The surface that this nanobody covers on Treponema chorismate mutase joins an exposed loop, a helical stretch and a group of arginines, offering both nonpolar side chains and positive charge.

Target sequence: MQKRLYSIRGASCAENTAESITDAVREMCSKLFRENSISGDDIVNIIFSMTADLDALNAATALRRADTGTDTSSVPLFTAQEASIKGMLPKVIRVMITAYLPEGTKVKPVYINGAQALRPDFAQS

Starting nanobody: QLQLVESGGGLVQAGGSMRLSCAASRNTIGYSLGWHRQAPGKQRELVAKILGDYTYYADSVKGRFTISRDNTKNTVYLQMNSLKVEDTAVYYCAADNEDTYLDYWGQGTQVTVSS

The two are predicted to dock like this:
């Protein structure tokens, strides 16, 4: 079966503590890996963003600490600060996973812990 | 295409109240809905915004303005109380999706507060 690159997105809200950020990243990434059947060997990279009000722990560090059930130890990670735009939803961690999946895959984004407000269409499909 | 049409603007005396309405041409699920205003010679500024249960208000309007939405009517409201002359502006309804970055704007409605 031929594979091609896909971008799979997710978001989760969190409180600004290392524990909450770690729990959010673990839950979000575990769901993304499981629901999209992502093998660690097929991941090109994982990019996070965090709103400025989340500065207690880097989301990429949280992923390195977390047991998600998928080995991502060799995956390049990067974290950026989300652009600060007045009125945007606060305390959000976002992720984009670039990975090889079978051609024709319908990717399944994950929006949890209050981030469902960003994409309620995925929760009500 | 999401189209937005404002109504409810006009002339009001300082200290008075006014409610603006913004009707959307289709459901706005997934959109942050908001009101911006632009006074003559000034830049447009965000006044209030609502996304799910999250609300935002500019400091200049906190305690005086309330944003709300009625999803069954695809309508967002701005209740403006204790109006001041400096609230005089064209008020624009806006919808934006903070995940896809698409945005839509209404034509604006004039609010004039006289002393």
């Amino acid at each position: 079966m031929q594979k091609r690159l896909y971008s799979i997105r997710g978001a989760s809200c969190a409180e600004n503590t290392a524990e909450s950020i770690t729990d959010a990243v673990r839950e979000m990434c575990s769901k993304l890996f499981r629901e999209n059947s992502i093998s660690g060997d097929d991941i090109v990279n994982i990019i996070f963003s965090m709103t400025a009000d989340l500065d207690a722990l880097n989301a990429a560090t949280a992923l390195r600490r977390a047991d998600t059930g998928t080995d991502t130890s060799s995956v390049p990670l990067f974290t950026a600060q989300e652009a600060s735009i007045k009125g945007m939803l606060p305390k959000v961690i976002r992720v984009m996973i670039t990975a090889y999946l079978p051609e024709g895959t319908k990717v399944k984004p994950v929006y949890i812990n209050g981030a469902q407000a960003l994409r309620p269409d995925f929760a009500q499909s | 295409q999401l189209q937005l049409v404002e109504s409810g603007g006009g002339l009001v005396q300082a200290g008075g109240s006014m409610r603006l309405s913004c009707a959307a041409s289709r459901n706005t699920i997934g959109y942050s809905l908001g009101w911006h205003r632009q006074a003559p010679g000034k830049q447009r500024e965000l006044v209030a915004k609502i996304l799910g249960d999250y609300t935002y208000y500019a400091d200049s309007v906190k305690g005086r303005f309330t944003i709300s939405r009625d999803n069954t009517k695809n309508t967002v409201y701005l209740q403006m109380n204790s109006l001041k002359v400096e609230d005089t502006a064209v008020y624009y309804c806006a919808a934006d999706n903070e995940d896809t970055y698409l945005d839509y704007w209404g034509q604006g409605t004039q609010v004039t507060v006289s002393s």

Every structure and binding effect here is computed rather than measured. Residues are numbered sequentially along each chain, not by an antibody scheme. Each round alters the working design, the best so far, which is initially the starting nanobody.

Q: What does G30A/Y54R/D99L, spanning all three CDRs, do to the starting nanobody?

A: Predicted affinity is lower. Originally, G30 grazes the target, Y54 rests on target L89 and P90, and D99 forms salt bridges with target R9, R94 and R119. The variant has no reliable pose, but removing an acid from among arginines is a plausible cost.

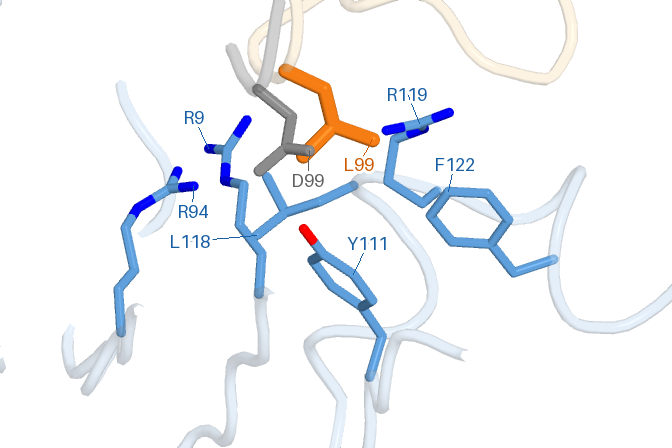
D99L overlaid on the earlier pose near target R9, R94 and R119, with the old side chain gray, the new one orange and target residues blue. In every panel, a dashed line is a polar contact in that particular model; the discussion ignores those that don't recur across predictions.

Q: How does G30L/E98Q, in CDR1 and CDR3, fare?

A: Predicted affinity is essentially unchanged, so the working design stays. L30 reaches target R119 and D121, but Q98 only brushes the surface, whereas E98 lies against target M88 and hydrogen-bonds to the L89 backbone. Binder D99 also loses its links to target R94 and Y111. Gains and losses may cancel.

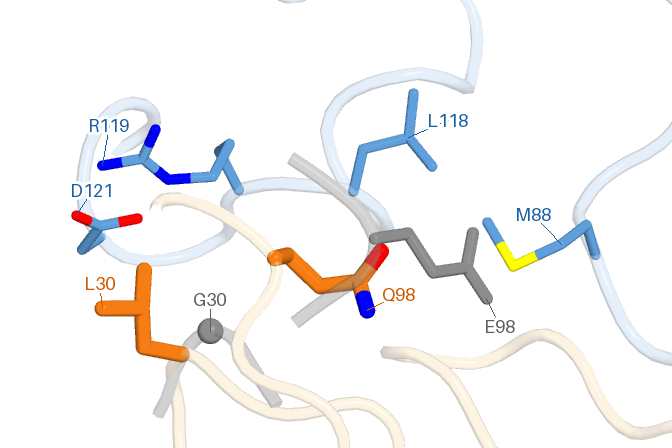
G30L/E98Q near target M88, L118, R119 and D121, with the old binder overlaid on the new pose.

Q: What about G30L/N97I/E98Q?

A: This is predicted to stabilize the complex greatly, and it becomes the working design. In CDR3, I97 settles against target R119 and D121, where N97 makes only glancing contact. L30 meets target Q124, Q98 lies on target M88 and L118, and D99 gains a backbone hydrogen bond with target L118 while losing its Y111 contacts and R119 salt bridge. Only N97I distinguishes this from the previous round, so it makes the difference in this background, perhaps by seating CDR3 with a nonpolar side chain.

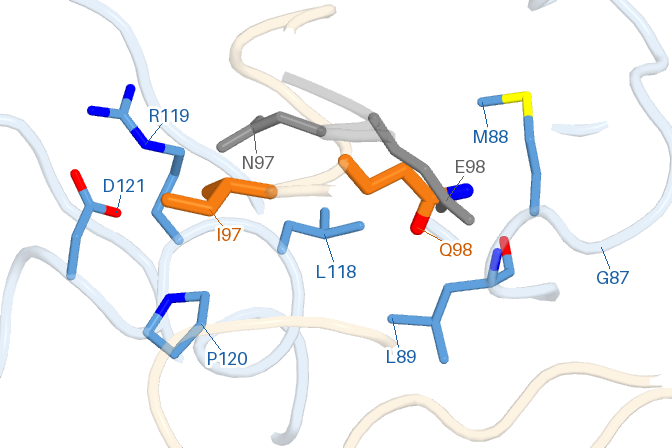
N97I/E98Q beside target M88, L118, R119 and D121.

Q: What follows from L30K/Q98L?

A: Predicted affinity is much lower. L30 contacts target Q124 and Q98 contacts target M88 and L118, but their replacements cannot be placed with confidence. Leucine lacks glutamine's hydrogen-bonding amide, and lysine may be unwelcome near the target's arginines.

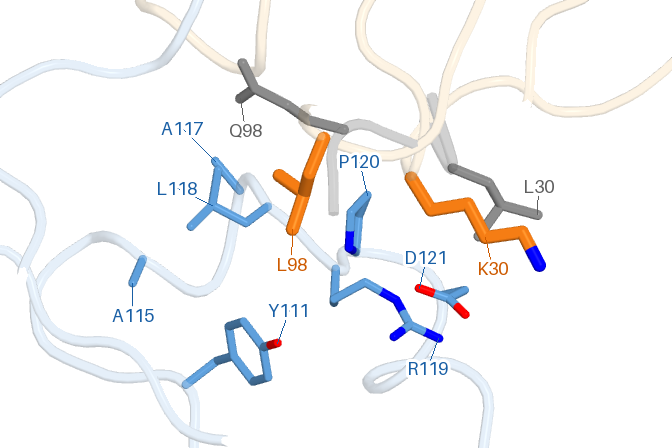
L30K/Q98L overlaid on the earlier pose near target L118, R119 and D121.

Q: How does I29S/Y56L/Q98Y compare?

A: It is predicted to destabilize the complex severely. In the working design, I29 skims target P120, while Y56 in CDR2 covers target K86 and G87. No dependable pose emerges, so lost aromatic contact at binder position 56 and crowding at 98 are only possibilities.

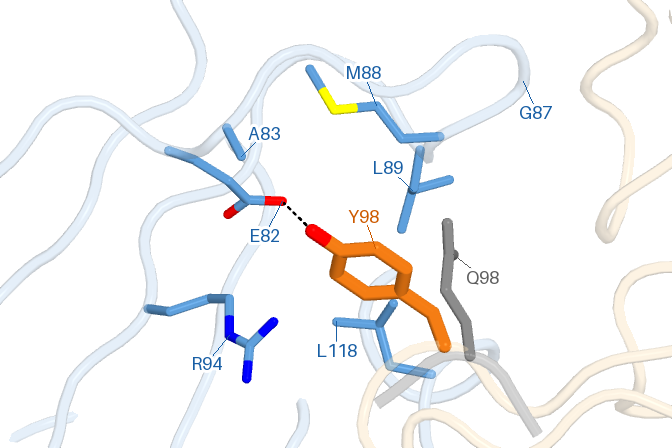
Q98Y among target M88, L89, R94 and L118.

Q: What is the effect of K49N/Q98W/Y101Q?

A: Much lower affinity is predicted, with no trustworthy pose. Beforehand, K49 in CDR2 touches target G87, and Y101 in CDR3 grazes target R9. Tryptophan may be too large for Q98's place by target M88 and L118, though its effect is not isolated.

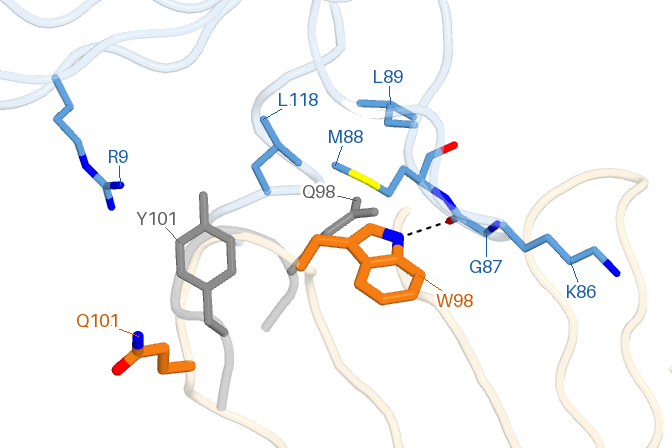
Q98W/Y101Q near target R9, M88 and L118.

Q: And L30S/I97Y?

A: Strong destabilization is predicted, and the binding geometry is uncertain. Both aliphatic side chains are replaced: L30 at target Q124, and I97 at target R119 and D121. Serine may be too short, or tyrosine too bulky, to stand in.

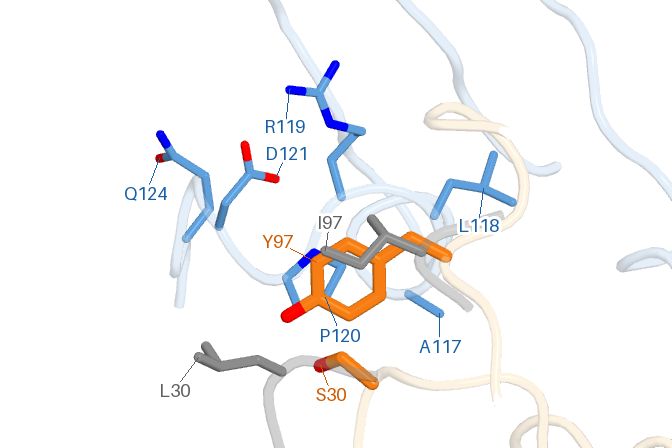
L30S/I97Y near target R119, D121 and Q124.

Q: What happens with L30H/Q98F?

A: Predicted affinity is far lower. Binder residue 30 shifts from target Q124 to D121, and F98 keeps target M88 and L118 while adding R94. Neighboring D99 gains contacts with target R9 and Y111 but loses its backbone bond to L118, suggesting that the ring displaces CDR3.

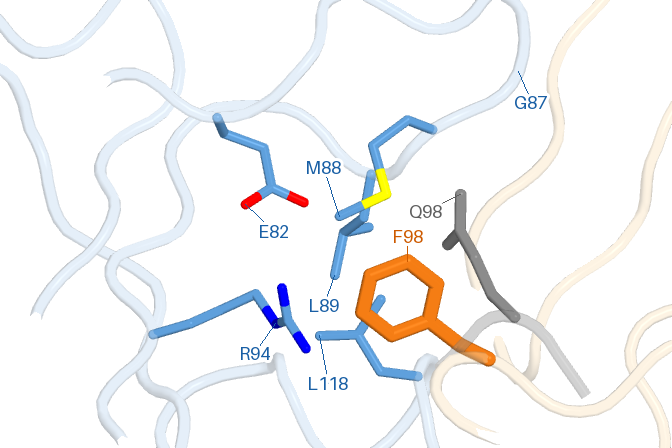
Q98F beside target M88, R94 and L118.

Q: What does L51V/L102K, in CDR2 and CDR3, do?

A: Predicted affinity is higher, and both substitutions join the working design. The smaller V51 keeps L51's contact with target L89 but leaves A117. Binder Q98 gains a hydrogen bond to the target G87 backbone, while D99 loses its backbone bond to target R9. Binder position 102 has no lasting contact before or after. Valine may let the target loop fit more closely, but neither substitution is tested alone.

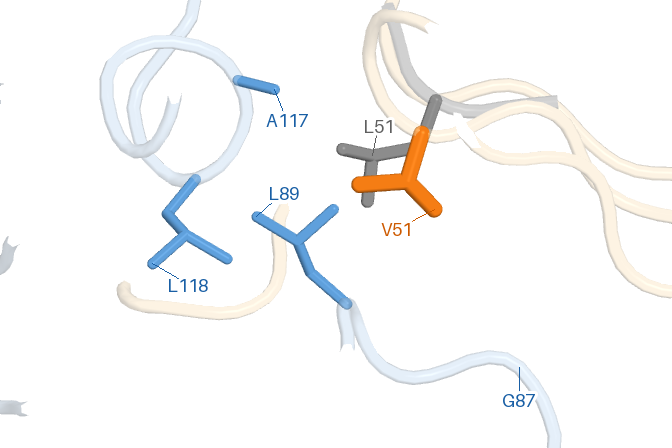
L51V near target G87, L89 and A117.

Q: How does R26S/Q98V/Y101G fare?

A: The complex is predicted to be far less stable. V98 retains target L118 but cannot make glutamine's hydrogen bonds to the target backbone at G87 and L89, a likely cost. Binder D99 also loses its hold on target L118. G101 gives up a faint contact with target R9, and binder position 26 stays free.

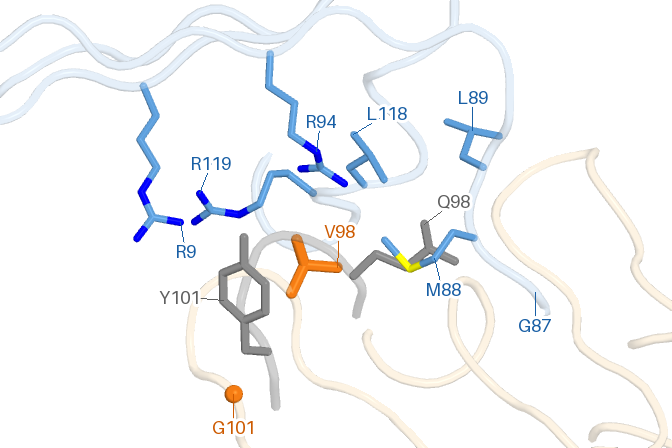
Q98V/Y101G near target R9, G87, L89 and L118.

Q: What comes of S32D/D99M?

A: Predicted affinity falls steeply, and no convincing pose is found. S32 in CDR1 only brushes target A117, but D99 pairs with target R9 and R94 and hydrogen-bonds to Y111. Methionine cannot replace that carboxylate chemistry, which probably contributes.

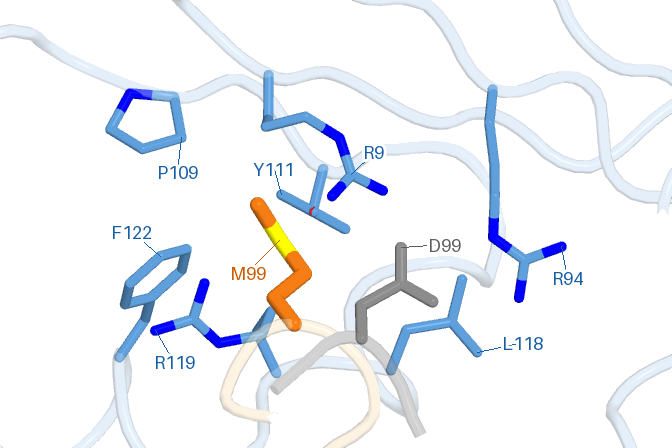
D99M overlaid on the earlier pose near target R9, R94 and Y111.

Q: What about Y54N/Y56H, both in CDR2?

A: The pair is predicted to destabilize the complex greatly. Y54 lies over target L89 and P90, and Y56 over target K86 and G87. Smaller polar side chains may cover this loop poorly, although the variant cannot be reliably positioned.

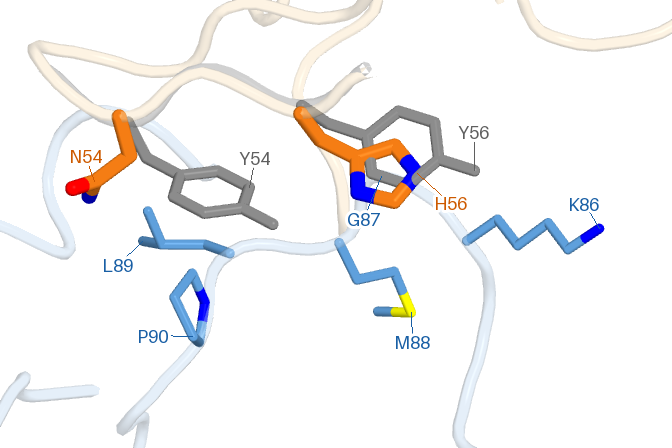
Y54N/Y56H overlaid on the earlier pose along target K86 to P90.

Q: What does I29W/G52V do?

A: Predicted affinity is much lower. W29 loses isoleucine's slight contact with target P120, while V52, like glycine, hardly reaches target A117. Binder Y54 slides from target L89 to G87, and binder Y31 meets target P120. These modest shifts do not explain so large a drop.

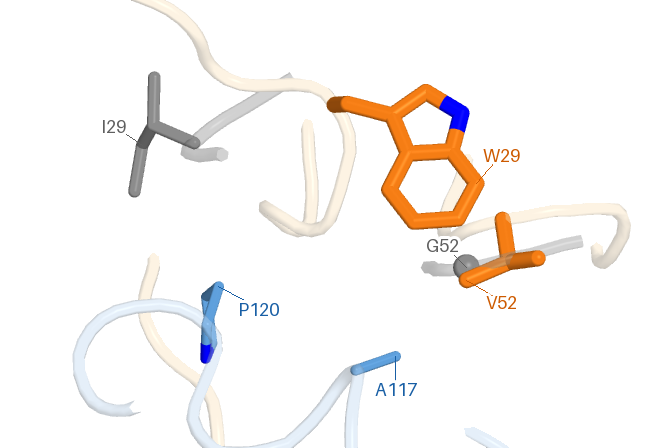
I29W/G52V near target A117 and P120.

Q: How does T28I/Q98E compare?

A: It is predicted to destabilize the complex. Binder position 28 stays off the target. E98 keeps target L118 but loses M88 and the bonds to the G87 and L89 backbone, and binder D99 loses its backbone bond to target L118. Glutamate lacks the amide's hydrogen-bond donor, which may matter in this background.

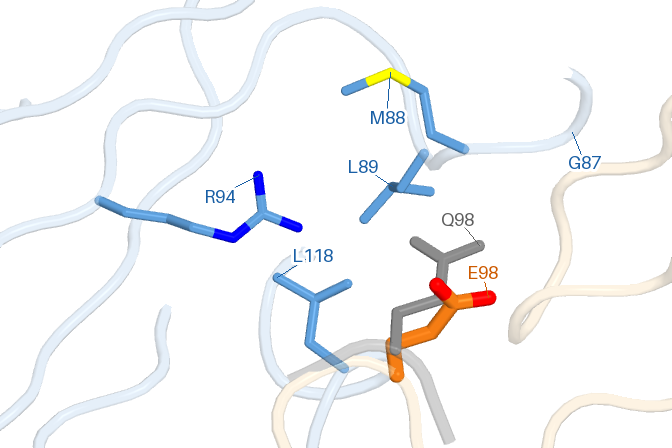
Q98E beside target G87, M88, L89 and L118.

Q: And T28I/I97N/Q98E?

A: Predicted affinity is far lower. I97's light contacts vanish with asparagine. E98 leaves the target loop for a salt bridge with target R94, while D99 switches from that arginine to target R119. Only I97N differs from the previous round, so the larger loss supports a role for isoleucine in positioning CDR3.

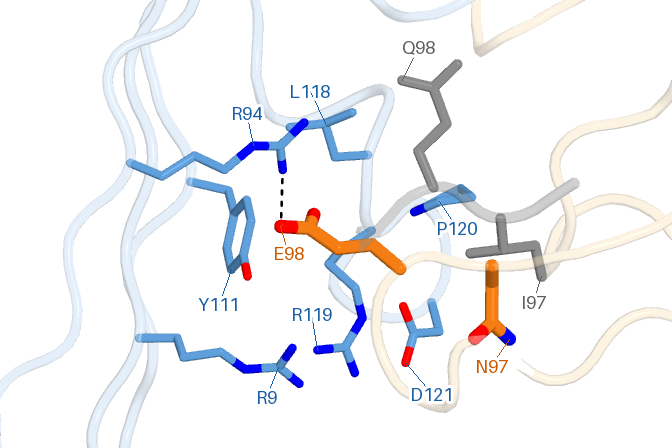
I97N/Q98E near target R9, R94, L118 and R119.

Q: What is the effect of R26Q/G52L/Q98I?

A: A large destabilization is predicted. Q26 newly hydrogen-bonds to target Q124, and L52 reaches target L89 and A117, where glycine offers little. I98 keeps target M88 and L118 but forfeits glutamine's bonds to the loop backbone. That loss, or strain from replacing glycine, may outweigh the added contacts.

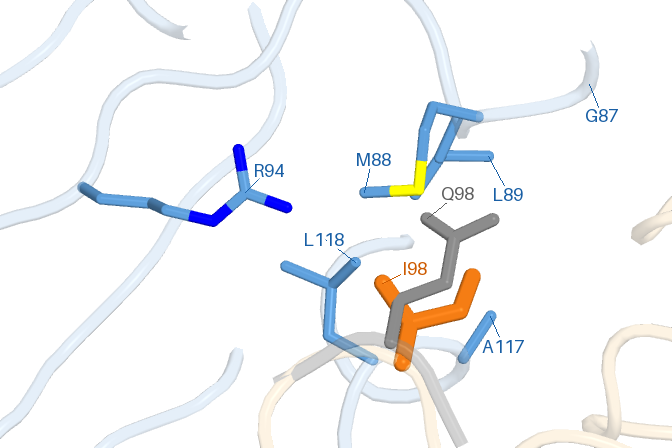
Q98I among target G87, M88, L89 and L118.

The best design overall carries G30L/L51V/N97I/E98Q/L102K. Its predicted affinity is much higher than the starting nanobody's, and its interface is modelled with moderate confidence.

Final sequence: QLQLVESGGGLVQAGGSMRLSCAASRNTILYSLGWHRQAPGKQRELVAKIVGDYTYYADSVKGRFTISRDNTKNTVYLQMNSLKVEDTAVYYCAADIQDTYKDYWGQGTQVTVSS

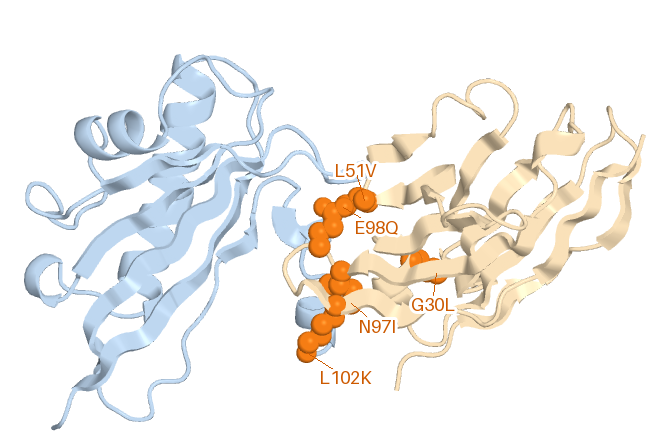
The final complex, with the target pale blue, the binder pale orange and side chains that differ from the start as orange spheres.

Against this target, the predictions favor an interface centered on CDR3: nonpolar isoleucine at binder position 97, glutamine at 98 to hydrogen-bond to the target G87 and L89 backbone, and aspartate at 99 to pair with target R9 and R94. In CDR2, they favor tyrosines at 54 and 56 over the target loop from K86 to P90, and a compact valine at 51, tested only alongside K102. Variants that put aromatic or aliphatic residues at binder position 98, remove the acid at 99 or enlarge G52 all have lower predicted affinity, so these changes look best avoided, although each comes with other substitutions.